Charged and nonpolar surfaces lie side by side at this site on a CGNR zinc finger domain-containing protein from Agrococcus. A binder had to cover an alanine-rich helix and a neighbouring loop while accommodating the arginines and carboxylates around them. Structures and outcomes here all came from computational prediction, and none was measured.

Target sequence: MSLPYPKELVQVLEFAADLCNRRRDAELQTAVSLRQTCASWGFPGASGATRADLEATWGRIEAIERMWDADRDTVASMVNRIFEETGASPRLVRHDAFDWHLHGLPHGASLADTIAVDAAMALGDLVRLDDLERCRRCADVRCERMFLDLSRNRSRRFCSTRCQSRTNVAAFRARALEG

Starting binder: MKLTKEEKKARYEELRALKEAGNKAAFARILLLKTDMKALNYFRRKARNEDPELYAYMRELFK

A model of the two together, with the target as the first chain:
Amino acid sequence: MSLPYPKELVQVLEFAADLCNRRRDAELQTAVSLRQTCASWGFPGASGATRADLEATWGRIEAIERMWDADRDTVASMVNRIFEETGASPRLVRHDAFDWHLHGLPHGASLADTIAVDAAMALGDLVRLDDLERCRRCADVRCERMFLDLSRNRSRRFCSTRCQSRTNVAAFRARALEG
Amino acid sequence: MKLTKEEKKARYEELRALKEAGNKAAFARILLLKTDMKALNYFRRKARNEDPELYAYMRELFK
């Protein structure tokens, strides 16, 4: 049974995962690529991102990637560390387009810190709900893409049908090799 | 069923030994058929960080 999540939580986590995936695939190597990726997700405030912003973002998304692989207690500790390091002071805010939701940092915070705090708040929600199992890596050994499993039964193992088909073929061959 | 930390470490060394022995069938069986998601993530990350040849070997299973 899928849990109802706010759209913002899902978008934040999928954006963070996309950044991590792009870096692993060497698709996040320039400030232009960072600006383009942020723009494609509708993430505000990135149009002026510099090389320094890119490098700071690399550091922050590395921590997010480690949290994707970590157990619940470790994620909780890492989330708290991000809040401490950035000076995050979460507050409830309300906009015309959105009902009450949390903002972690004031307007004008660095791009990297904003990305990190948004992800940390979203991961913190998953810690609280005991839903971290939804933060997965694709079971295709070649792929390893980070993705969010939104299936009702927490049963999605692959980021795509291509990866699933490729893995099923390999598993079938492995059974045939048993002798 | 989930492997403990010690069992994951032992299974990782078993995978490494099977690669060194050239036993591709046994390696593929363990990795593809007898490895839960948490163990798979552990093996991939450890190999990527510590043993590039083992990491490449895992990826060859899909060719």

The starting binder, a 63-residue minibinder, used three helices. Helix 2 lay against the target helix spanning A170 to E178, while helices 3 and 4 met the target loop from C138 to E144. Below, positions up to 63 are the binder's and higher numbers are the target's. Each round was compared with the reference, the best design up to that point.

Round 1 tried L40D/F62Y, which was predicted to weaken binding. In the reference, L40 in helix 3 rested on the target's A139, and F62 in helix 4 lay against V141 and A170. The variant could not be placed reliably. A carboxylate facing an alanine methyl group may have been costly, but the two substitutions were not separated.

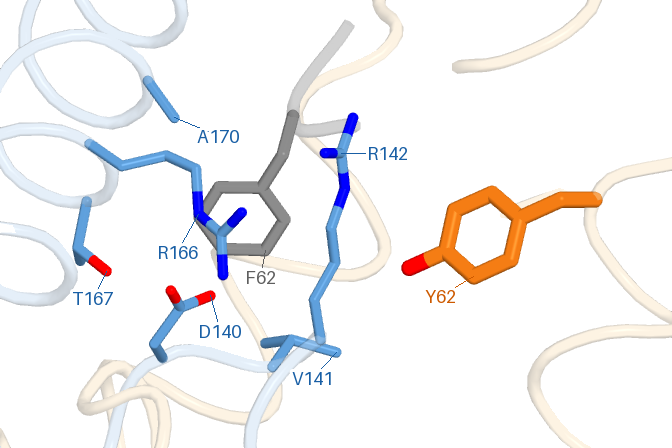
F62Y, with the variant overlaid on the earlier pose near V141, T167 and A170, shows the old side chain in gray, the new one in orange and target residues in blue. Dashes in these pictures mark polar contacts in a single prediction; the discussion ignores those that don't recur across predictions.

In round 2, F62K alone was expected to give a weaker binder. No dependable bound arrangement emerged. Lysine probably could not replace the ring's broad contact with V141 and A170, and it brought positive charge toward the target's R142 and R166.

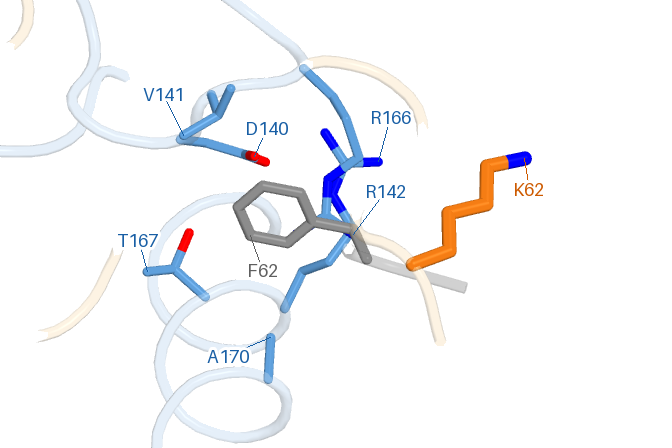
F62K is shown with target V141, R142, R166 and A170.

Round 3 changed helix 3 with R45Y/R48K, and binding was predicted to weaken. R45 had only grazed the target's D69, while R48 formed a salt bridge with E144 despite the nearby R137. The variant's position was uncertain. Lysine's shorter reach or the charge lost at position 45 could each have contributed.

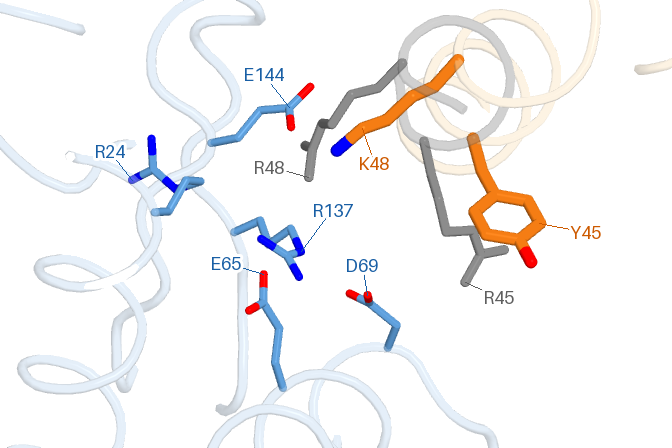
R45Y/R48K is shown with target D69, R137 and E144.

R48Q/R59A/F62W, in round 4, was predicted to weaken binding. It removed the charge paired with the target's E144, cut back a helix 4 arginine that lay along R142 and hydrogen-bonded to its backbone, and enlarged the ring over V141 and A170. Without a credible model of the complex, the loss could not be assigned among them.

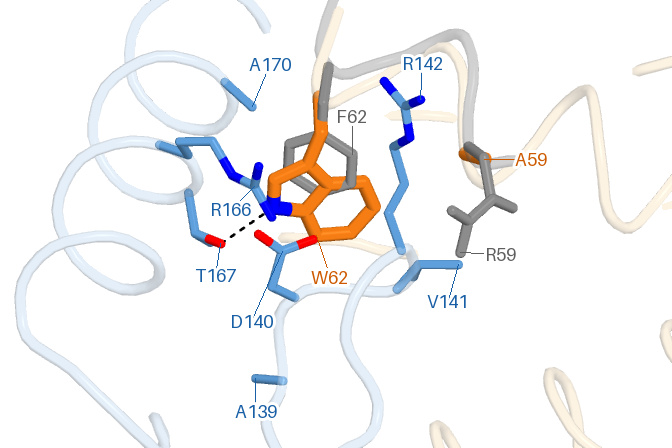
R59A and F62W appear beside target V141, R142 and A170.

Round 5 introduced M37N, which was predicted to strengthen binding. The methionine in helix 3 had leaned on the target's A139, whereas asparagine made only glancing contacts with R136, A139 and R157. A small polar amide may have suited these arginine-lined surroundings better, although such faint contacts did not fully explain the gain. The M37N design became the reference.

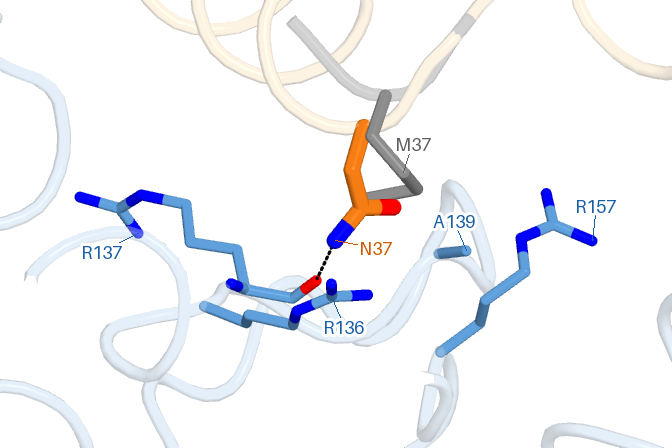
M37N is shown among target R136, R137, A139 and R157.

With L31Y, round 6 was expected to yield a much weaker binder. L31 in helix 2 had packed against the target's V141, a simple meeting of aliphatic side chains. The variant found no convincing placement, suggesting that a longer, rigid phenol did not fit the space leucine had filled.

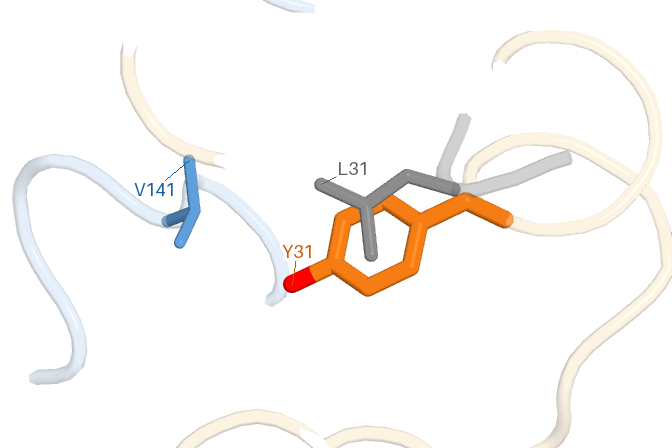
L31Y is shown next to target V141.

Round 7 tested R29D, and predicted binding was essentially unchanged. R29 in helix 2 had formed a salt bridge with the target's E178, while aspartate merely brushed R175. Elsewhere, L32 gained packing on T167 and A171, and L33 and Y55 lost some of theirs. The salt bridge was apparently dispensable or offset by these shifts. The reference stayed as it was.

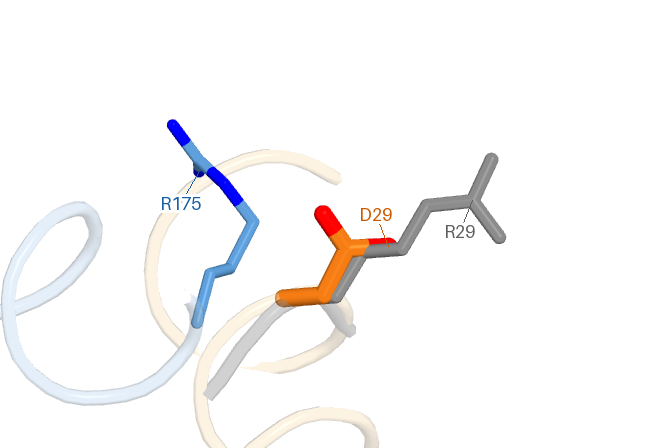
R29D appears near target R175, with the old binder overlaid on the new pose.

In round 8, R44W/R48Q was predicted to weaken binding sharply. R44 in helix 3 had hydrogen-bonded to the backbone of the target's C138 and D140, packed on V141, and joined R48 in pairing with E144. The variant lacked a trustworthy pose. Tryptophan cannot reproduce an arginine's fan of hydrogen bond donors, and together the substitutions removed both of these salt bridges, a plausible cause of the loss.

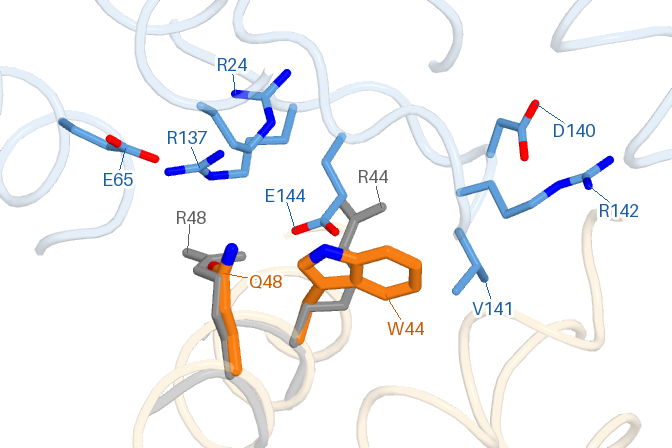
R44W/R48Q is overlaid on the earlier pose beside target R137, D140, V141 and E144.

Round 9 combined R29D/L33K/F43I, which was predicted to strengthen binding greatly. Position 29 gave up its salt bridge with the target's E178. At position 33, leucine's packing on A171 and R175 gave way to a lysine close to the like charge of R175, and position 43 had no consistent target contact before or after. The substituted residues' own contacts therefore did not explain the gain.

The interface may instead have settled differently, since A25 now reached E178, L32 reached T167, and T35 made a backbone hydrogen bond with R157. R29D alone had been neutral, so one or both of its companions were probably needed. All three were carried into the new reference.

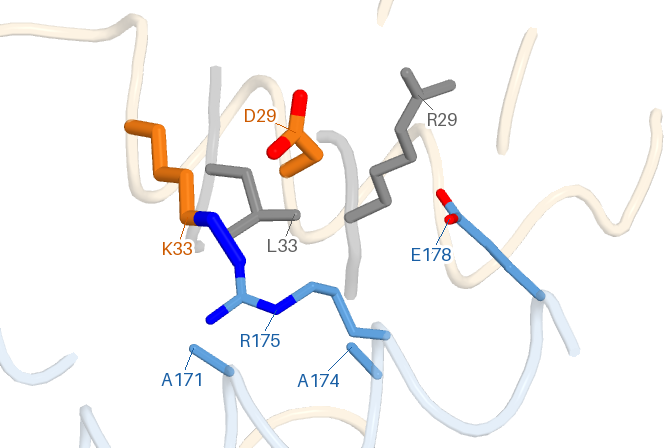
R29D and L33K are shown with target A171, A174, R175 and E178.

K33I/R59P/K63V, in round 10, was expected to produce a far weaker binder. Isoleucine restored packing on the target's A171 and R175, but P59 lost the backbone hydrogen bond with R142, and the terminal V63 lost the one with R173. The L32 contact with T167 and the T35 bond to R157 also disappeared. Proline may have distorted helix 4, though it was not tested alone.

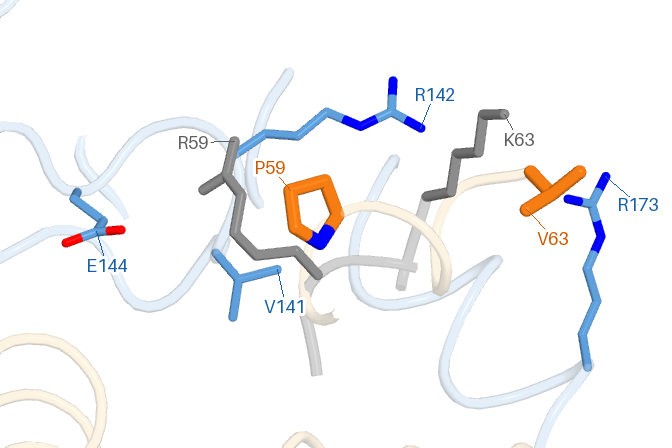
R59P and K63V are shown with target V141, R142 and R173.

Round 11 brought K33R/N41R/R59Q, and binding was predicted to weaken substantially. N41 in helix 3 had hydrogen-bonded to the target's D69 while lying against R137, so arginine there could have added both crowding and repulsion. R33 kept the positive charge that had sat near R175, and Q59 changed the side chain that had packed on R142. The complex was too uncertain to distinguish these effects.

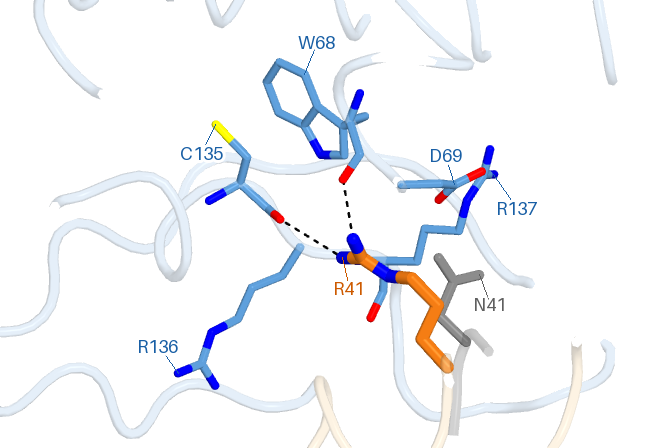
N41R is shown among target W68, D69, R136 and R137.

For round 12, A26G/F62Y was expected to make a stronger binder. Position 26 in helix 2 had no lasting target contact in either form. Y62 kept phenylalanine's packing on V141 and A170, extended it to D140, R142, R166 and T167, and hydrogen-bonded to T167 and the V141 backbone, although N37 lost a hydrogen bond to R157.

Tyrosine seemed to suit a nonpolar patch with polar partners at its rim, making it the likelier contributor, but A26G was not tested separately. In hindsight, this pointed toward L40D as the liability in round 1, albeit on a different background. Both substitutions entered the reference.

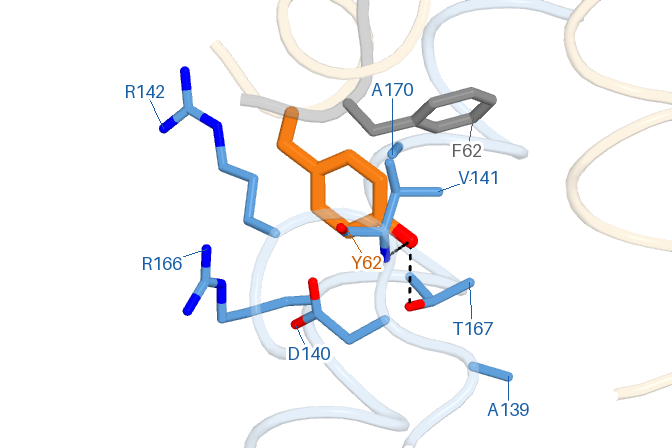
F62Y is shown with target D140, V141, R142, R166, T167 and A170.

Round 13 made the single substitution L32M, which was predicted to weaken binding. Like leucine, methionine packed on the target's T167, A170 and A171 and kept a backbone hydrogen bond with R157, so the contacts offered no explanation. A branched, less flexible side chain may simply have fitted this helix face better.

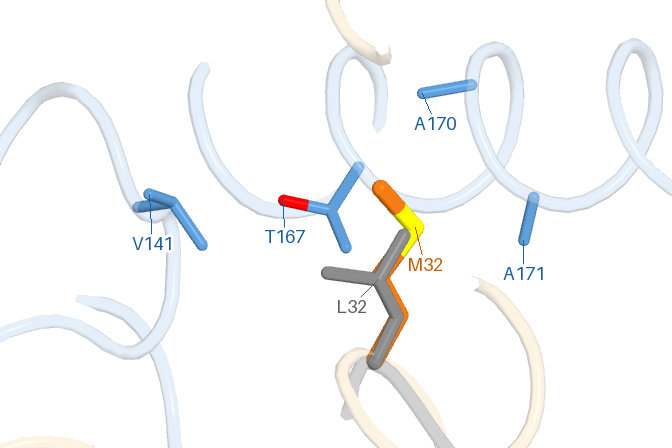
L32M is shown against target V141, T167, A170 and A171.

In round 14, K38T/L40F/L61F was predicted to weaken binding markedly. K38 in helix 3 had hydrogen-bonded to the backbone of the target's W68, L132 and C135, an arrangement well suited to a long side chain ending in an ammonium group. Threonine was probably too short to reach. Phenylalanines also added bulk where L40 met A139 and L61 skimmed A170, and no reliable complex was available to apportion the loss.

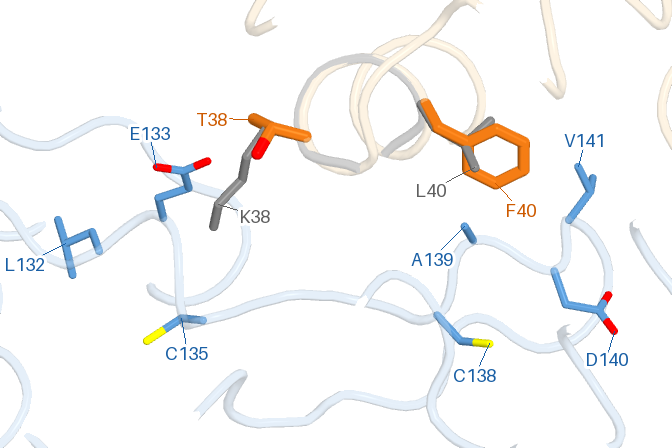
K38T and L40F are overlaid on the earlier pose near target L132, E133, C135 and A139.

L40A, in round 15, was expected to give a much weaker binder. It trimmed away the side chain covering the target's A139, and the variant had no well-defined placement. Together with the aspartate and phenylalanine variants, this suggested a need for a medium-sized aliphatic residue, which may also have supported the binder's own fold.

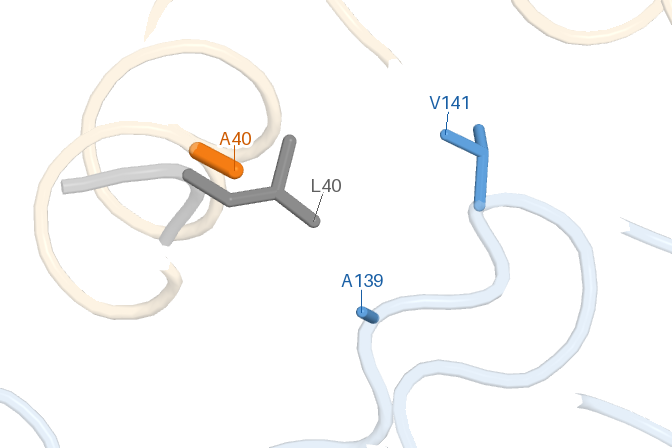
L40A is shown beside target A139 and V141.

Round 16 tried R45T/R59V/Y62F and was predicted to weaken binding. T45 no longer reached the target's D69, and V59 still packed on R142 but lost the backbone hydrogen bond. F62 kept contact with V141, T167 and A170 while losing both of tyrosine's hydrogen bonds. Y55 also lost its bond to E144, though N37 regained one to R157. The result was consistent with a useful hydroxyl at position 62, without isolating it.

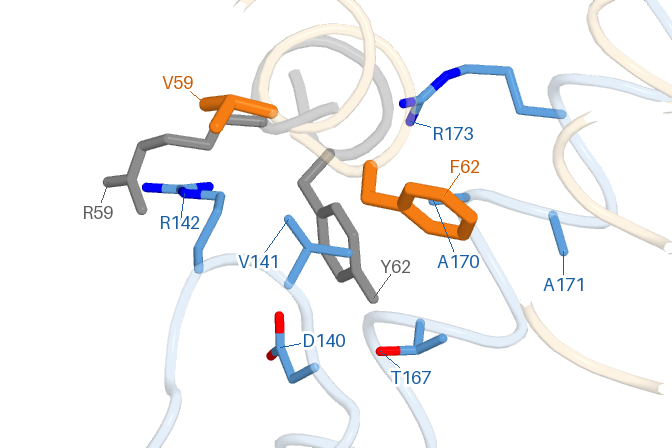
R59V and Y62F are shown with target V141, R142, T167 and A170.

Round 17 applied L32V/M58I/Y62I, and binding was predicted to weaken severely. Valine shortened the side chain lying on the target's T167, A170 and A171, while I62 removed the ring and its hydroxyl. M58 had only lightly touched V141. The variant could not be positioned with confidence, perhaps because three β-branched residues left the patch underfilled and suited the helices poorly.

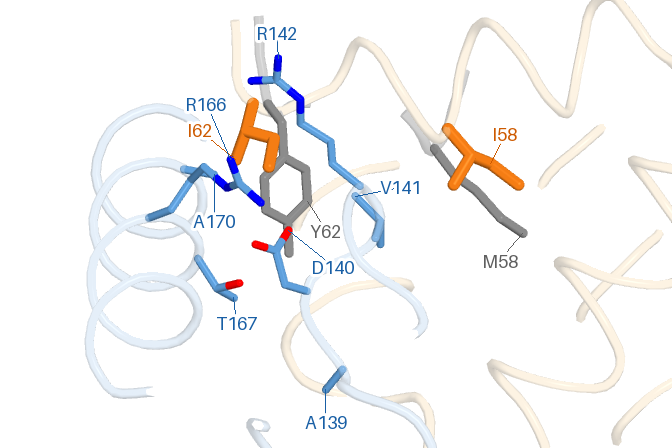
M58I and Y62I are shown with target V141, R166, T167 and A170.

The best design overall came from round 12 and carried A26G/R29D/L33K/M37N/F43I/F62Y. Its interface was modelled with confidence, and it was expected to be a far stronger binder than the start.

Final binder: MKLTKEEKKARYEELRALKEAGNKAGFADILLKKTDNKALNYIRRKARNEDPELYAYMRELYK

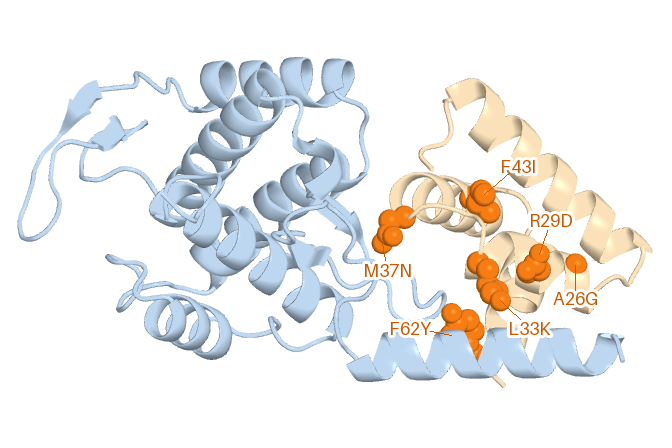
The whole final complex shows the target in pale blue and the binder in pale orange, with side chains that differ from the start as orange spheres.

The predictions favored closely fitted nonpolar side chains: leucine at binder position 40 over the target's A139, leucine at 32 against T167, A170 and A171, and leucine rather than tyrosine at 31. Position 62 favored an aromatic ring over V141 and A170, probably best as tyrosine with its added hydrogen bonds.

Around these, the favored designs offered donors to the target's exposed backbone and carboxylates. N37, supported by a single substitution, ended up bonding to the backbone of R137 and R157. K38 reached the backbone of W68, L132 and C135, N41 met D69, R44 bonded to the C138 and D140 backbone, R48 and Y55 engaged E144, and R59 lay along R142. Apart from N37 and the unvaried Y55, these were changed only in combinations, so their individual importance remained uncertain.

The predictions argued against shrinking position 40, putting methionine at 32 or lysine at 62, and, less directly, proline in helix 4 or stripping the arginines from around E144. Charge pairing alone was a poor guide, since the best design gave up the salt bridge to E178 and tolerated K33 beside R175.